The starting design was an 88-residue helical minibinder set against the lysozyme inhibitor LprI-like N-terminal domain-containing protein of Vibrio ezurae. All structures and binding outcomes described here were computed predictions, not laboratory measurements.

Target sequence: MGMNDCYAKEYQSWDSELNRAYNALGGSNNEGLKIAQRDWIRFRDSQLNYLKAEFDNRQGTKWILEYDVLRNRLIKEQVERLQIIYHTDN

Starting design: MLKELRKEAEEILKNFDSFSLDELYELMKKLMDLSEDNGFMRYEGSSEVMELYDEAEKNPTKENIKKFFEALYKWLKNVEKILEKLNQ

The predicted pose of the binder on its target:
């Protein structure tokens, strides 16, 4: 299993946790959360598009791994934000 | 649920002219909510589909709603491919 496979599996794990946290807070029945999550998705895509453009102008595999690390950081941070809200309300 | 949502989007598109505007608007909201609840909109690049959803919600014409369903259908197929690669 290569390094990219490890980052992809990490992302999948964070994505599963994000889905659990989102639904634990009411999912699509929570209008404010639904709007906030849509805003986060737009933010994530803007950040990743910028990072991709920044790194595509460079050589070597170091930048590819840094992209994967930053992608995982973005989703991890959102999971943690929702988990804080969940624990505060419970 | 992924295949079920993709097939539902496909069926709505095949029968698009048989639905009223009100029906299409409610179906659009239903499928978007289900896609979000099941985590399908959190994959990279989903914001393009969300832009079409936002336009259709703001200006609900049959044309705008159809563009959303076309984008959603293509997007759900993309998610199927992503999940197939992760399972290999």
């Amino acid at each position: 299993m290569g390094m990219n496979d490890c980052y992809a599996k990490e992302y999948q794990s964070w994505d599963s946790e994000l889905n659990r946290a989102y639904n634990a807070l009411g999912g699509s029945n929570n209008e404010g959360l639904k709007i906030a999550q849509r805003d986060w998705i737009r933010f994530r895509d803007s950040q990743l598009n910028y990072l991709k453009a920044e790194f595509d102008n460079r050589q070597g595999t170091k930048w590819i791994l840094e992209y994967d690390v930053l992608r995982n950081r973005l989703i991890k941070e959102q999971v943690e934000r929702l988990q804080i809200i969940y624990h505060t309300d419970n | 649920m992924l295949k079920e949502l993709r097939k539902e989007a496909e069926e709505i598109l095949k029968n698009f002219d048989s639905f009223s505007l009100d029906e299409l608007y409610e179906l659009m909201k239903k499928l978007m909510d289900l896609s979000e609840d099941n985590g399908f909109m959190r994959y990279e690049g989903s914001s393009e589909v969300m832009e079409l959803y936002d336009e259709a919600e703001k200006n609900p014409t049959k044309e705008n709603i159809k563009k959303f369903f076309e984008a959603l259908y293509k997007w759900l197929k993309n998610v199927e491919k992503i999940l197939e690669k992760l399972n290999q």

The binder met a largely helical, highly charged surface. On its second helix, Asp33 and Glu36 formed salt bridges with target Arg38, and Asp37 hydrogen-bonded to target Asn23 and Ser28. The following loop ran past target Asp15, Arg44 and Arg71. The third helix lay against target Ile41, Arg42 and Asp45, and the fourth touched target Gln12. Each mutant was made from, and compared with, the best design so far, called the parent sequence.

## Mutant 1: position 86

Binder leucine 86, which rested against target Gln12, was changed to phenylalanine. Predicted binding was essentially unchanged, and the parent sequence was kept. The ring leaned on the same glutamine, so its extra bulk apparently found little to do.

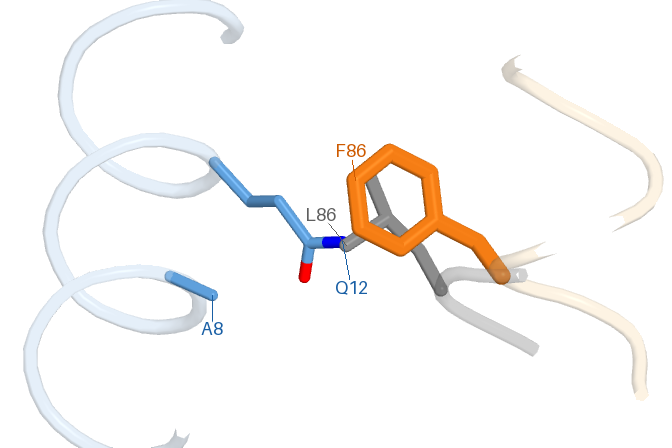
Leucine 86 to phenylalanine near target Ala8 and Gln12, with the old side chain gray, the new one orange and target residues blue. Dashes in these pictures mark polar contacts in a single prediction; the discussion ignores those that don't recur across predictions.

## Mutant 2: position 43

Binder tyrosine 43, whose backbone hydrogen-bonded to target Arg44, became glutamine. The mutant came out level in the prediction and was set aside. Gln43 kept the backbone bond and added a hydrogen bond to target Gln12, which may have been worth little in competition with water.

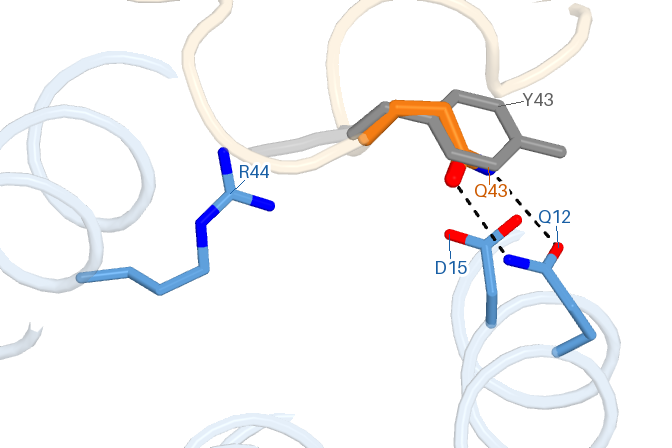
Tyrosine 43 to glutamine, with target Gln12, Asp15 and Arg44.

## Mutant 3: position 46

At the start of the binder's third helix, serine 46 was changed to glycine. The serine had hydrogen-bonded to target Arg44 and, through its backbone, to Asp45. The change was predicted to improve binding and entered the parent sequence. Gly46 only grazed Asp45, but binder Arg42 now reached target Ile41, and binder Glu51 formed a salt bridge with target Arg42. Removing the side chain may have let the loop and helix settle more comfortably.

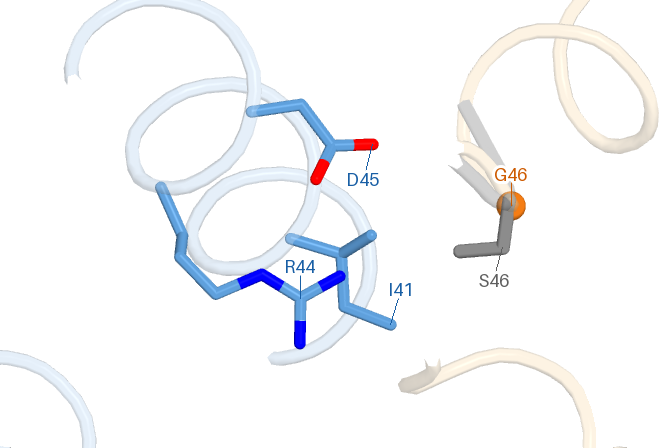
Serine 46 to glycine, with target Ile41, Arg44 and Asp45.

## Mutant 4: positions 41 and 54

Binder methionine 41 became phenylalanine, and aspartate 54 became serine. The methionine had brushed target Ile41, and the aspartate had formed a salt bridge with target Arg42. The pair was computed to be unfavorable and was dropped. Phe41 gained a backbone hydrogen bond to target Arg44, while Ser54 held target Arg42 by a hydrogen bond alone. The lost charge pairing was a plausible cost, although neither change was tested separately.

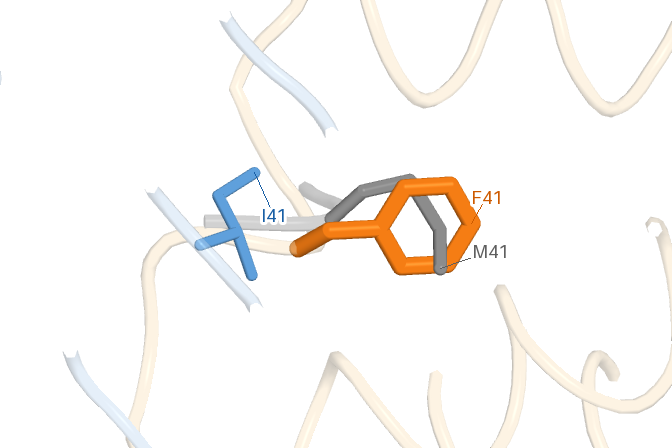
Methionine 41 to phenylalanine, with target Ile41.

## Mutant 5: positions 42 and 47

Binder arginine 42 was changed to tyrosine, and serine 47 to lysine. The arginine had paired with target Asp15 and contacted Leu18, Asn19, Ile41 and Arg44; the serine had hydrogen-bonded to target Asp45. Predicted binding stayed about the same, so the parent sequence remained. Tyr42 lay against target Leu18, Trp40 and Ile41 and hydrogen-bonded to Gln37, but Lys47 merely rested on Asp45, and neighboring loop residues lost hydrogen bonds. Gains and losses may have canceled.

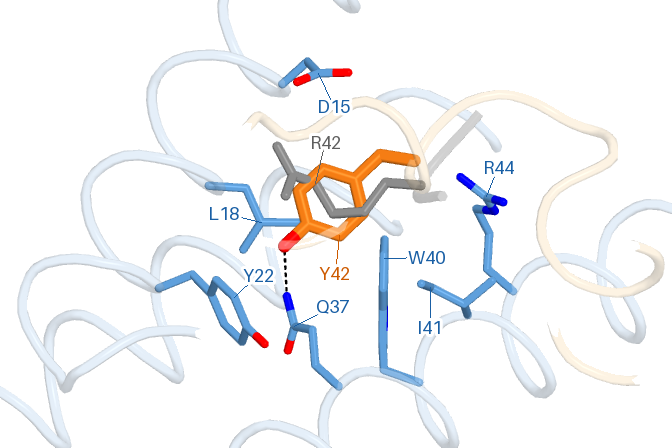
Arginine 42 to tyrosine, with target Asp15, Leu18, Gln37, Trp40 and Ile41.

## Mutant 6: position 44

Binder glutamate 44 was shortened to aspartate. It had touched target Leu48, hydrogen-bonded to Tyr67 and formed salt bridges with Lys52 and Arg71. The change was computed to be neutral and was not retained. Asp44 lost the Leu48, Lys52 and Tyr67 contacts and approached the like charge of target Asp45, yet it still paired with Arg71, which was perhaps enough.

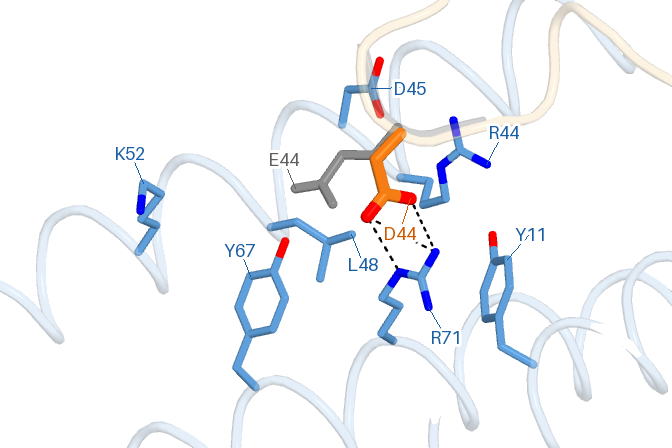
Glutamate 44 to aspartate, with target Asp45, Leu48, Lys52, Tyr67 and Arg71.

## Mutant 7: positions 36 and 53

Binder glutamate 36 became serine, and tyrosine 53 became isoleucine. The glutamate had lain against target Lys34 and paired with Arg38, which the tyrosine only skimmed. This mutant came out far behind in the prediction and was discarded. It could not be placed reliably on the target. Losing an acid beside Arg38 may have mattered, but so may the loss of the aromatic ring.

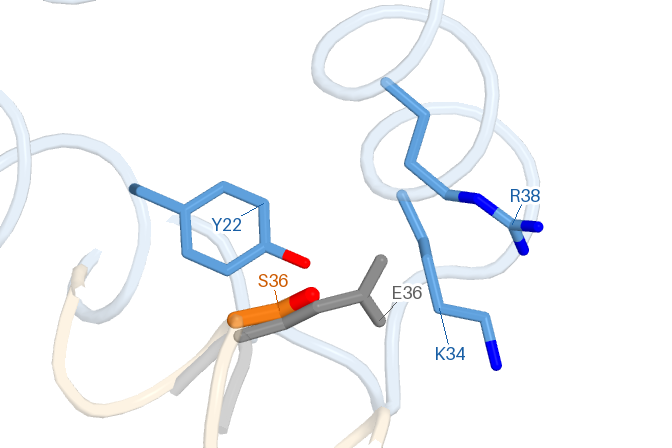
Glutamate 36 to serine, with target Tyr22, Lys34 and Arg38.

## Mutant 8: positions 33 and 41

Binder aspartate 33, which touched target Ser28 and paired with Lys34, became leucine. Methionine 41, in slight contact with target Ile41, became arginine. Together they were predicted to impair binding severely, and neither was kept. The binder's position became uncertain. A nonpolar leucine beside a charged lysine, or an arginine crowding the loop, could have been responsible.

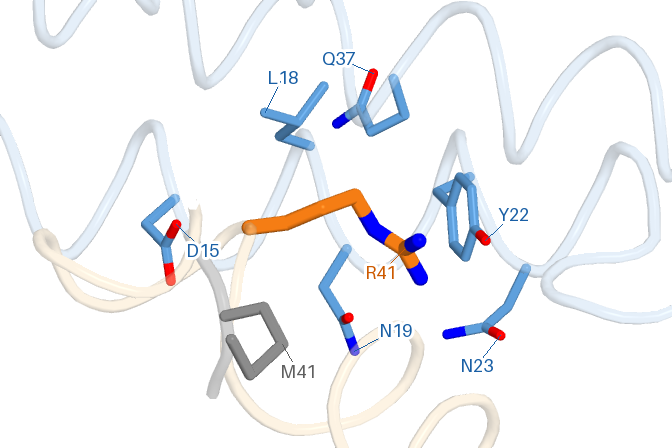
Methionine 41 to arginine, laid onto the parent sequence's pose, with target Asp15, Leu18, Asn19 and Tyr22.

## Mutant 9: position 37

Binder aspartate 37 was changed to glutamine. Its backbone had hydrogen-bonded to target Asn19 and Asn23, and its side chain to both the backbone and hydroxyl of Ser28. The change was computed to be strongly unfavorable and was rejected. No dependable binding arrangement emerged. A short carboxylate suits closely spaced hydrogen-bond donors, and the longer, neutral glutamine probably could not reproduce that fit.

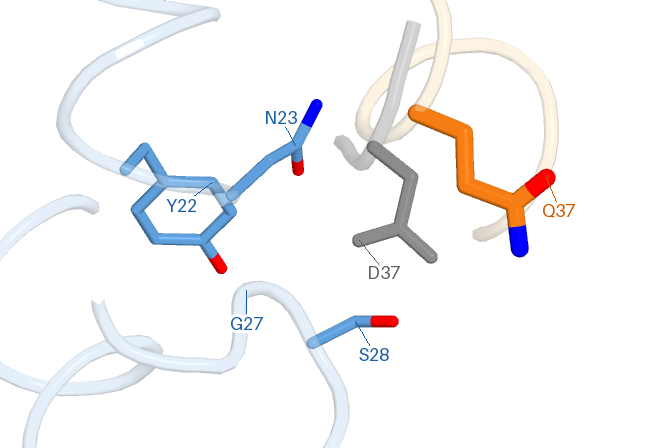
Aspartate 37 to glutamine, with target Tyr22, Asn23, Gly27 and Ser28.

## Mutant 10: positions 32 and 44

Binder methionine 32, at the fringe of target Arg38, became glutamate. Glutamate 44, the partner of target Lys52, Tyr67 and Arg71, became methionine. Predicted binding fell sharply, and the parent sequence stood. The model found no convincing placement. Unlike aspartate, methionine at 44 could not pair with Arg71, a likely cost, though the change at 32 may also have contributed.

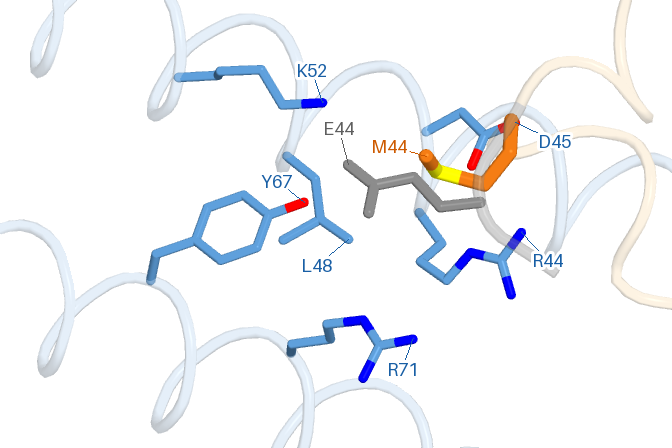
Glutamate 44 to methionine, laid onto the parent sequence's pose, with target Leu48, Lys52, Tyr67 and Arg71.

## Mutant 11: position 42

Binder arginine 42 was changed to asparagine. It had formed a salt bridge with target Asp15, hydrogen-bonded to Asn19 and lain along Leu18 and Ile41. The mutant came out far ahead in the prediction and became the parent sequence. Asn42 hydrogen-bonded to Asp15, touched Leu18, and bonded through its backbone to target Tyr11 and Arg44. Binder Tyr43 now lay against target Tyr11 and Asp15. A compact polar side chain probably let the loop seat better, outweighing the lost salt bridge.

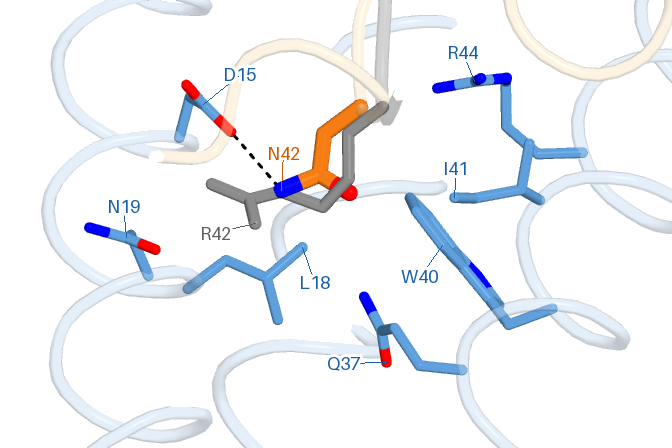
Arginine 42 to asparagine, with target Asp15, Leu18, Gln37, Trp40 and Arg44.

## Mutant 12: positions 32 and 33

Binder methionine 32, which skimmed target Arg38, became arginine. Aspartate 33, which touched target Ser28 and now paired with both Lys34 and Arg38, became alanine. The combination was predicted to impair binding greatly and was dropped. Arg32 sat near the positive charges of Lys34 and Arg38, while Ala33 hardly reached Ser28. Added repulsion and lost salt bridges may both have counted.

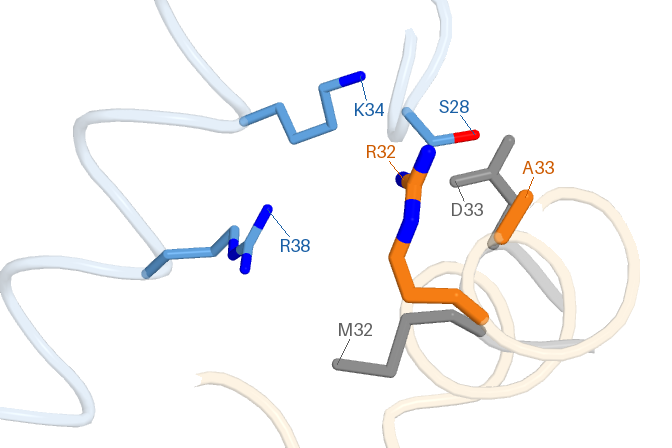
Aspartate 33 to alanine and methionine 32 to arginine, with target Ser28, Lys34 and Arg38.

## Mutant 13: positions 9 and 50

Binder alanine 9 and methionine 50 were both changed to valine. The alanine, in the first helix, had no lasting target contact; the methionine had rested on target Arg38, Ile41 and Arg42. The pair was computed to be favorable, and both were carried forward. Val9 remained off the interface, and Val50 still touched Arg38 and Ile41. Binder Asn42 gained a hydrogen bond to target Gln37 and contact with Trp40, and binder Ser47 reached Ile41. The smaller residue at 50 may have allowed a closer fit, or Val9 may have steadied the fold.

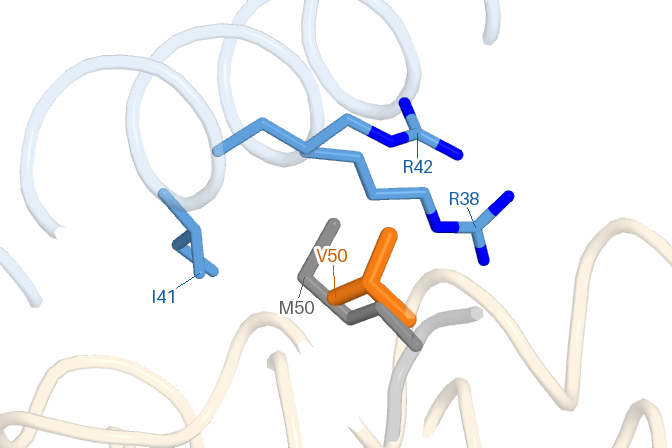
Methionine 50 to valine, with target Arg38, Ile41 and Arg42.

## Mutant 14: position 51

Binder glutamate 51, a salt-bridge partner of target Arg42, became methionine. This made no clear difference to predicted binding and was not adopted. Met51 scarcely met the arginine, but binder Asp54 remained available to pair with it, which may explain the tolerance.

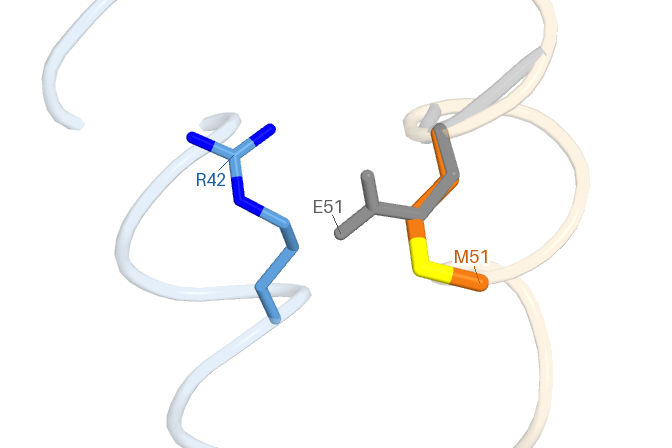
Glutamate 51 to methionine, with target Arg42.

## Mutant 15: position 33

Binder aspartate 33, lying against target Ser28 and paired with Lys34 and Arg38, became asparagine. The mutant drew level in the prediction, leaving the parent sequence in place. Asn33 kept the Ser28 contact and hydrogen-bonded to Lys34, suggesting that a polar group of this size sufficed without the charge.

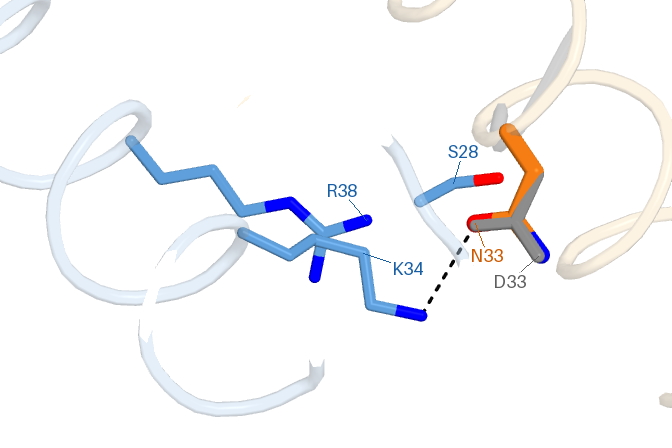
Aspartate 33 to asparagine, with target Ser28, Lys34 and Arg38.

## Mutant 16: positions 42 and 51

Binder asparagine 42, which hydrogen-bonded to target Asp15 and Gln37, became leucine. Glutamate 51, paired with target Arg42, became aspartate. The mutant came out behind in the prediction and was not kept. Leu42 preserved the backbone bonds but lost the side-chain hydrogen bonds, whereas Asp51 retained its salt bridge. Since position 51 had tolerated methionine, the leucine was the likelier cause.

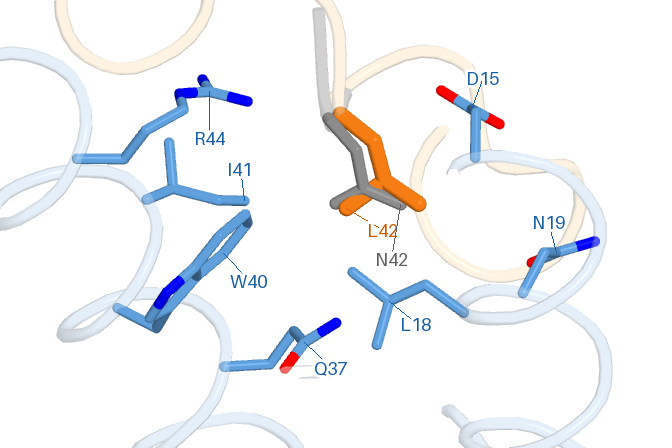
Asparagine 42 to leucine, with target Asp15, Leu18, Asn19, Gln37 and Ile41.

## What the predictions favored

The best design was mutant 13, which carried alanine 9 to valine, arginine 42 to asparagine, serine 46 to glycine and methionine 50 to valine. It was predicted to bind far better than the starting design, with a confidently modelled interface.

Final design: MLKELRKEVEEILKNFDSFSLDELYELMKKLMDLSEDNGFMNYEGGSEVVELYDEAEKNPTKENIKKFFEALYKWLKNVEKILEKLNQ

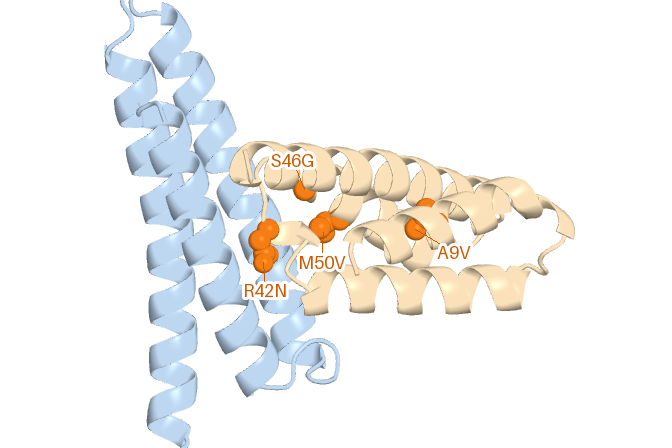
The final complex, with the target pale blue, the binder pale orange and side chains that differ from the start as orange spheres.

The predictions favored a compact binder loop with its backbone bonded to target Tyr11, Asn19, Arg44 and Asp45. Asparagine suited binder position 42, between target Asp15 and Gln37, and glycine suited 46. Valine at 50 fitted against target Ile41, although it was only tested together with Val9.

Around the loop, the predictions favored aspartate at binder 37 for target Ser28 and an aspartate or asparagine at 33 for Lys34. Paired changes also pointed, less firmly, to acids at 36, 44 and 54, facing target Arg38, Arg71 and Arg42. Binder positions 43, 51 and 86 each tolerated a substitution.

The clearest change to avoid was glutamine at binder 37. Charges at 32, nonpolar residues at 33, 42 or 44, and replacements of Met41 or Tyr53 also accompanied poorer predicted binding, though always alongside a second change.